The surface that this nanobody covers is a stretch of strands flanked by helices and loops, where hydrophobic side chains lie among arginines and lysines. It belongs to the target, UPF0102 protein ED559_09600 from Phycisphaerales.

Target sequence: MLRFLAKDSSVGARGERTAARWLKKQGYRVMGRNVRVGVGEADIVCLAPDKKTIVIVEVKARIALKQDGPRPERNVGCRKQQKLRSVARSVARKLDLEDRPLRIDVVGIEFIENQRKPVVRHHPSAVSG

Starting nanobody: QVQLVESGGGSVQAGGSLRLSCAASGTTLSNYIMGWFRQAPGKEREGVAALLVSSGSTYYADSVKGRFTVSLDNAKNTVYLQMNSLKPEDTALYYCAAARGLNVIETDESRYEYWGQGTQVTVSA

Structure prediction before any mutation:
């Protein structure tokens, strides 16, 4: 008995794949997905189109009937923001790119029923610091 | 700062084998994707194989699957391309390349940062 369609019930995993694909189309170089470092995990690690800035992307995704509910990418909590800053520094160190600008973005993904294309909202520098 | 030096190219008859080496200096390879590319006369450069050093994950172009194997010797900081069952269409200038990466394989040559000078492989009928 395959209960899983757990991969299909994992809106987050589907959202992460969608966000990575979308970021590539915007000129980002995706260097990693689900990147674990000692202090936490980053959903997506990329190089921005300027080929200089290291970007950590937090992905928030949901399935909706229509685009009128709360956005999945609403404010990231303070504790999560602190974790993301620590992850970003650790990733930069791991890549030997500590001299590069760091940026933490949020990408919201809504999969709207009866629509082929998801709604993607990209919030550069959503987490300061 | 990263330097890549290929060796091991040469001439061989169809059906033969060669082992290419790519010695890296200036960094350890732990956070790199190592790629092998080739360019035949009059053709565009194409990706042949890639190795994600951190995990050992590999990619092979369909034209070389089952015949070519990419591997790493950490002690020598060297990546190898073992080429078996060689065909005349494998004749090309072979390049080693490196790009920083964590866990995503990269096959697009424009995203590779460092390149060797290339080593010639010639396969005669």
């Amino acid at each position: 008995m395959l209960r899983f369609l757990a991969k299909d019930s994992s809106v987050g995993a589907r959202g992460e794949r969608t966000a990575a694909r979308w970021l590539k189309k915007q000129g980002y170089r995706v260097m990693g997905r689900n990147v674990r470092v000692g202090v936490g995990e980053a959903d997506i690690v990329c190089l921005a189109p300027d080929k200089k800035t290291i970007v950590i992307v937090e992905v928030k995704a949901r399935i909706a009937l229509k685009q009128d509910g709360p956005r999945p990418e609403r404010n990231v909590g303070c504790r999560k923001q602190q974790k993301l800053r620590s992850v970003a520094r650790s990733v930069a160190r791991k890549l030997d790119l500590e001299d590069r600008p760091l940026r933490i973005d949020v990408v919201g993904i809504e999969f709207i029923e009866n629509q082929r294309k998801p709604v993607v909202r990209h919030h550069p520098s959503a987490v300061s610091g | 700062q990263v330097q890549l030096v290929e060796s091991g190219g040469g001439s061989v008859q169809a059906g033969g084998s060669l082992r290419l080496s790519c010695a890296a200096s200036g960094t350890t390879l732990s956070n790199y994707i190592m790629g092998w590319f080739r360019q035949a006369p009059g053709k565009e450069r194409e990706g042949v194989a890639a190795l994600l050093v951190s995990s050992g994950s590999t990619y092979y172009a369909d034209s070389v699957k089952g015949r070519f194997t990419v591997s790493l010797d950490n002690a020598k900081n060297t990546v190898y391309l073992q080429m078996n069952s060689l065909k005349p269409e494998d004749t090309a200038l072979y390049y080693c390349a490196a790009a920083r990466g964590l866990n995503v394989i990269e096959t697009d040559e424009s995203r590779y940062e460092y390149w060797g000078q290339g080593t010639q492989v010639t396969v005669s009928a």

All structures and binding effects described here are computed, not measured. Numbering runs sequentially along each chain, without an antibody scheme. Each design mutates the baseline, meaning the best binder so far.

The first design makes A99->D and N103->H in CDR3. A99 grazes target R29, while N103 rests on target G32 and hydrogen-bonds to the backbone of M31 and R33. If the binder takes on both, its engagement will likely be greatly impaired. No reliable bound structure emerges, and neither mutation can be blamed alone.

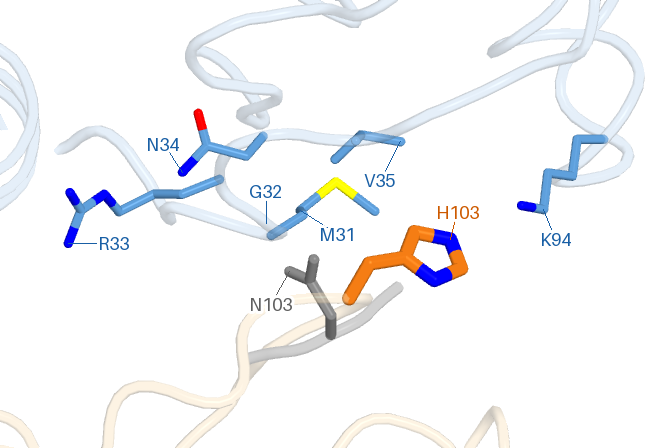
N103->H near target M31, G32 and R33, with the old side chain gray, the new one orange and the target blue. The close-ups each come from a single predicted structure, whose polar contacts are dashed; the text goes by what most predictions agree on, which may be fewer bonds.

Next come A99->G and R100->P. Beside the lightly engaged A99, binder R100 makes a backbone hydrogen bond to target R29 and leans on L97, near the target's own R100. This variant is predicted to be a worse binder than the baseline. Its placement is uncertain, but glycine and proline could both alter the loop's shape.

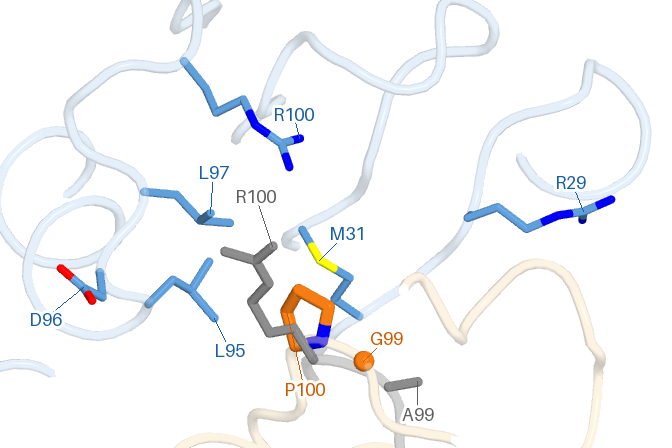
R100->P and A99->G near target R29, L95 and L97.

R100->A alone shortens the side chain that lies on target L97. Following this mutation, predicted binding is reduced. The new contacts are unclear, but the arginine apparently contributes more than the nearby like charge costs.

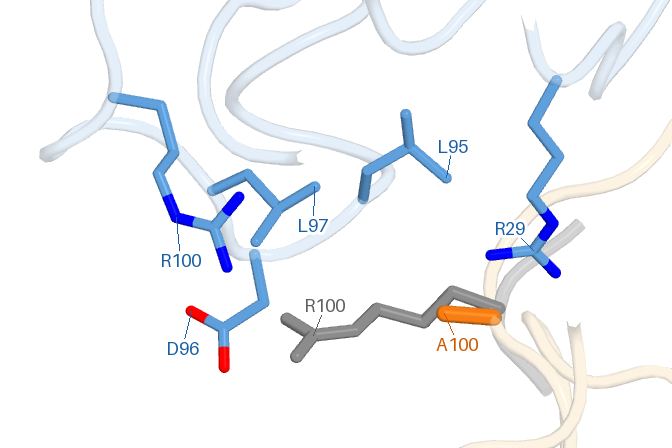
R100->A, overlaid on the baseline pose, near target R29 and L97.

Further along CDR3 are L102->I and V104->Y. L102 pairs its backbone with target M31 and nestles against V35, V45, K94 and L95, while V104 touches target M31 and G32. With these mutations, engagement will likely be much weaker. No dependable model results; branching near the backbone or the ring's bulk might spoil the fit.

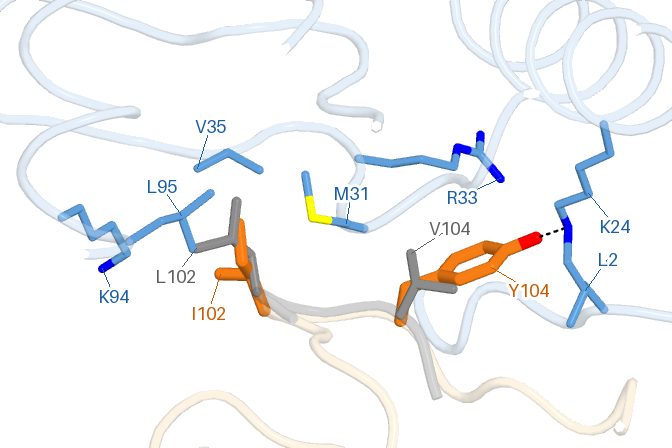
L102->I and V104->Y near target M31, R33, V35 and L95.

Another design combines G101->T and V104->E. G101 only brushes target M31 and L95, and V104 lies on target M31 and G32. The variant is a better predicted binder and becomes the baseline. T101 hydrogen-bonds to the backbone of target M31, and E104 lies along target V30 through R33, forming a salt bridge with R33. Either gain could explain the result.

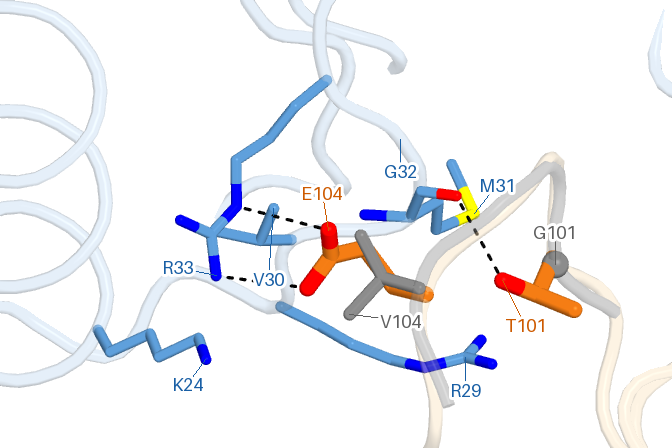
V104->E and G101->T near target V30, M31, G32 and R33.

L102->Y puts a ring where leucine meets target V35, V45, K94 and L95. Following this mutation, computed binding is reduced. The tyrosine keeps the backbone pairing and hydrogen-bonds to the backbone of target R36, but loses V45, and contacts shift at binder N31 and R100. Leucine probably fits this hydrophobic patch more closely.

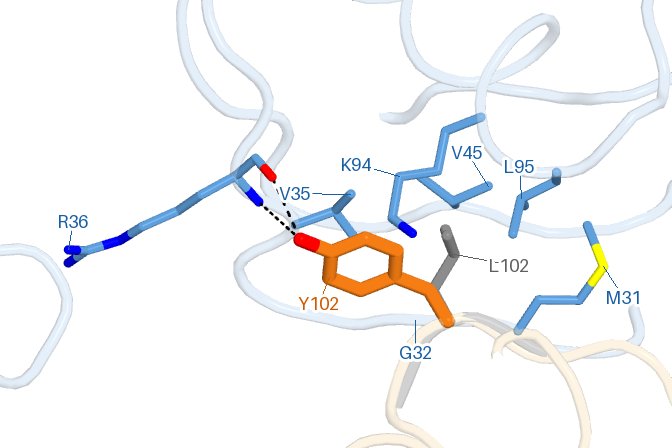
L102->Y near target V35, R36, V45 and L95.

A99->G and E104->D shorten a residue grazing target R29 and the acid paired with target R33. If the binder adopts them, engagement will likely be severely impaired. The bound arrangement is unresolved. Aspartate may fall short of R33, or glycine may loosen the loop.

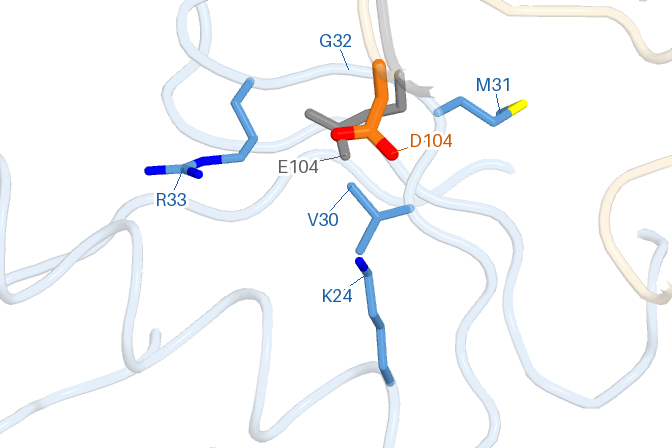
E104->D near target M31, G32 and R33.

The next pair is R100->L and N103->R. Binder R100 now contacts target L95 as well as R29 and L97, and N103 lies along target M31 to R33. The variant is predicted to bind far worse than the baseline. It has no trustworthy placement, though an arginine near target R33 could be repelled.

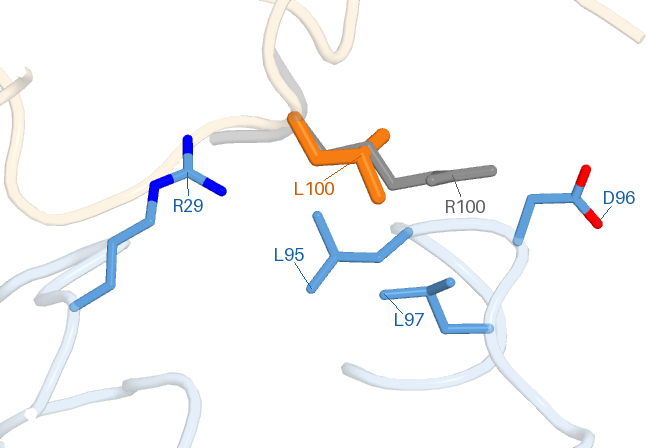
R100->L, overlaid on the baseline pose, near target L95 and L97.

N103->D and E113->D change the asparagine on that same strand and a CDR3 glutamate that forms a salt bridge with target R29. Following these mutations, modelled binding is sharply reduced. Without a reliable structure, contacts cannot explain the loss.

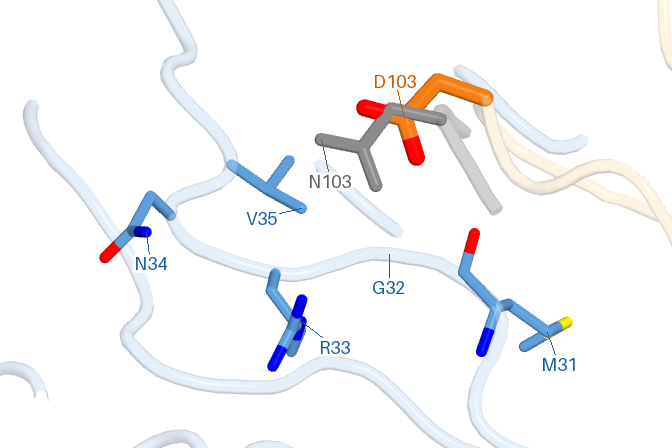
N103->D near target M31, G32 and R33.

R111->D is now paired with E113->D. In CDR3, R111 lies against target R29, the charge partner of E113. If the binder takes on both, engagement will likely be roughly preserved, so the baseline stands. D113 keeps the salt bridge, and D111 adds a backbone hydrogen bond to R29. Binder E106 gains a bridge to target R33, while E104 loses target G32. Since D113 is tolerated here, N103->D seems the likelier cause of the preceding loss.

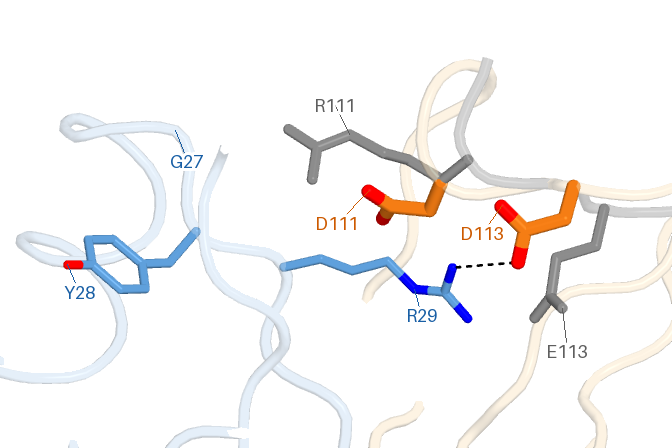
R111->D and E113->D near target G27, Y28 and R29.

N31->D and E104->A involve separate loops. In CDR1, N31 touches target K94 and hydrogen-bonds to its backbone, while E104 pairs with target R33. This variant is expected to be a far worse binder. Its contacts are uncertain; alanine cannot form the salt bridge, but D31 may also contribute.

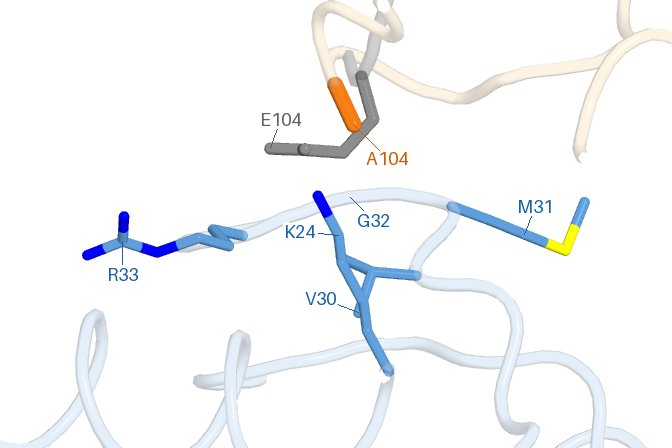
E104->A near target V30, M31 and R33.

N31->I and E106->P replace the asparagine on target K94 and a CDR3 glutamate paired with target R29. Following these mutations, predicted binding falls steeply. No clear complex emerges. Lost polar contacts and a proline-constrained loop are both plausible causes.

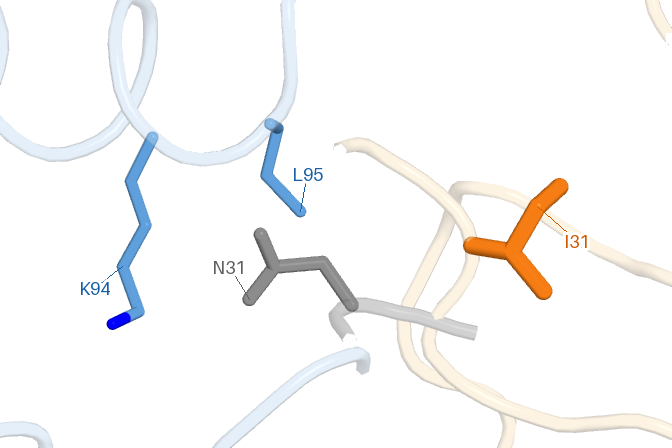
N31->I, overlaid on the baseline pose, near target K94 and L95.

L102->N exchanges the leucine among target V35, V45 and L95 for an amide of similar size. With this mutation, engagement will likely be greatly impaired. Although the variant cannot be placed reliably, this single change suggests that the patch needs a nonpolar partner.

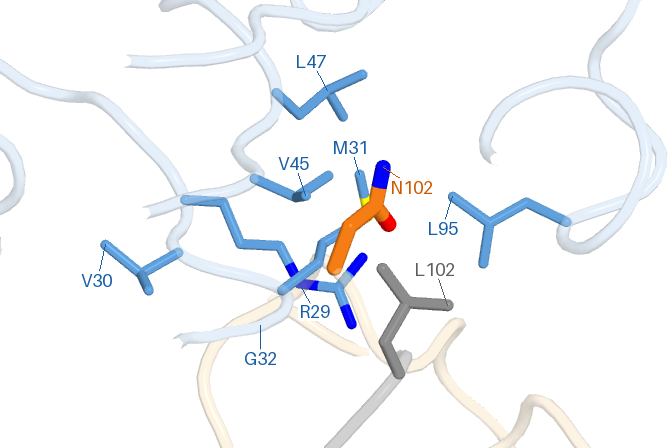
L102->N, overlaid on the baseline pose, near target M31, V45 and L95.

R100->P and E104->L replace the arginine on target L95 and L97 and the glutamate on target R33. The variant is computed to be a much worse binder than the baseline. Its geometry is unsettled, but leucine cannot pair with a charge, and proline may distort the loop.

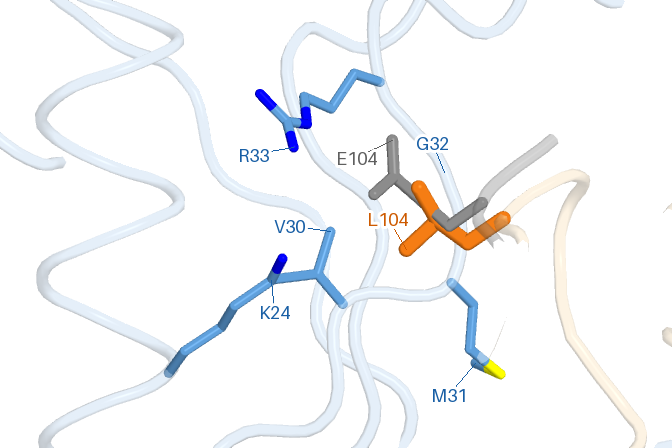
E104->L, overlaid on the baseline pose, near target M31 and R33.

L102->I and N103->Y alter the neighbors whose backbones pair with target M31. Following these mutations, expected binding is greatly reduced. No firm structure is available, but the new side-chain shapes may prevent that pairing.

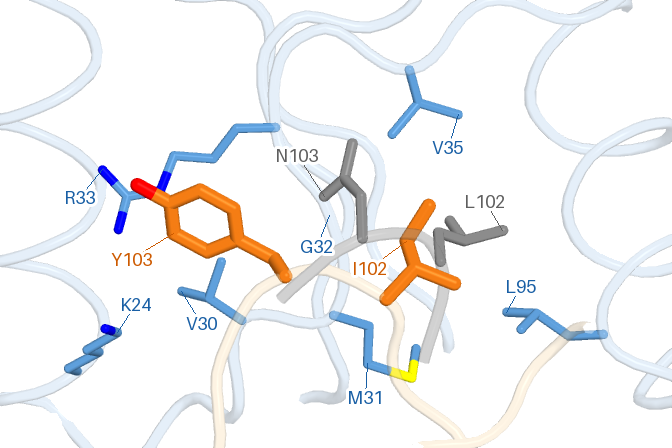
L102->I and N103->Y, overlaid on the baseline pose, near target M31, G32 and V35.

N31->Y alone changes the CDR1 residue that touches target K94 and bonds to its backbone. If the binder takes it on, engagement will likely be enhanced, and this design becomes the baseline. Y31 lies against K94 and hydrogen-bonds to it, while binder L102 gains contact with target V91. The ring plausibly offers a broader surface for the lysine's hydrocarbon stem.

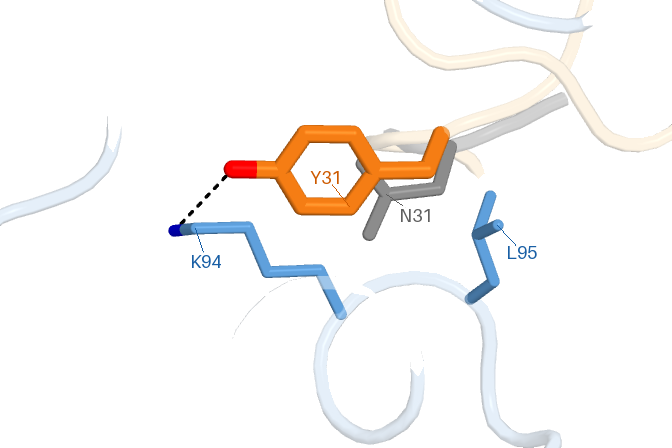
N31->Y near target K94 and L95.

S54->R is combined with R111->D. S54, in CDR2, has no lasting contact, while R111 touches target R29 and bonds to the backbone of Y28. The variant is a better predicted binder than the baseline, and both mutations are kept. R54 also makes no persistent contact, and D111 stays against R29. Binder E106 gains a salt bridge with target R33, while E104 keeps its bridge but loses packing against G32 and R33. An acid at 111 may suit this basic surface, but it brought no clear gain alongside E113->D, so the credit cannot be assigned.

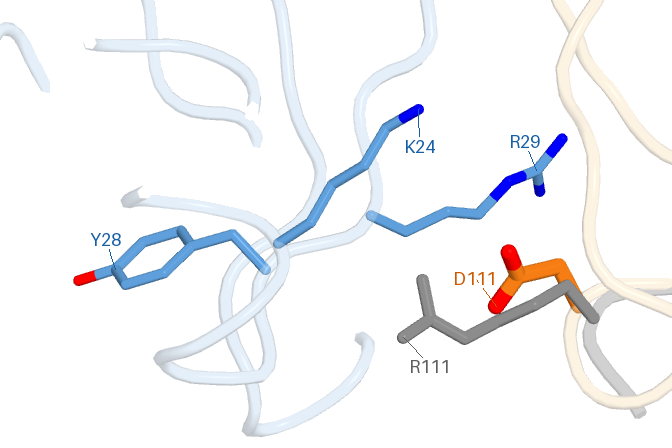
R111->D near target K24, Y28 and R29.

The best design overall carries N31->Y, S54->R, G101->T, V104->E and R111->D. Its interface is modelled with confidence, and it is predicted to bind far better than the starting nanobody.

Final sequence: QVQLVESGGGSVQAGGSLRLSCAASGTTLSYYIMGWFRQAPGKEREGVAALLVRSGSTYYADSVKGRFTVSLDNAKNTVYLQMNSLKPEDTALYYCAAARTLNEIETDESDYEYWGQGTQVTVSA

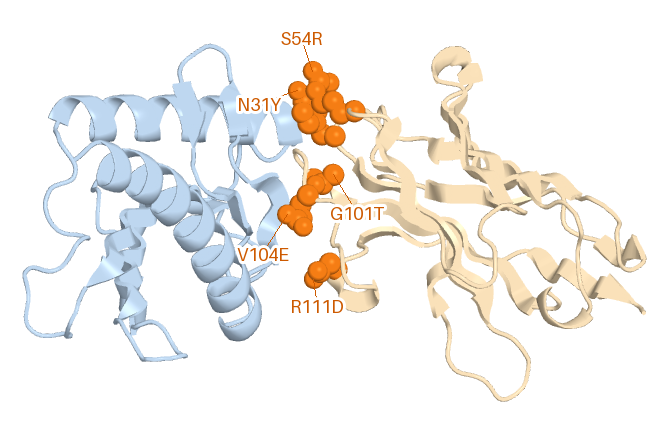
The final complex, with the target pale blue, the binder pale orange and side chains that differ from the start as orange spheres.

For this target, the predictions favor a CDR3 that follows the strand around target M31. Binder L102 and N103 supply the backbone pairing, and T101 adds a hydrogen bond. Position 102 does best with leucine, which meets target V35, V45, V91 and L95. Every design replacing binder N103 or R100 fares worse, although only R100 is changed alone.

Around this core, the predictions favor acids facing the target's basic residues: glutamate at 104 for R33, glutamate at 106 for K24 and R33, and an acid at 113, possibly also at 111, for R29. In CDR1, tyrosine at 31 suits target K94. The changes to avoid are asparagine or tyrosine at binder position 102 and alanine at 100. On the weaker evidence of paired mutations, it is also best to keep A99 and the glutamate at 104, and to leave proline out of positions 100 and 106.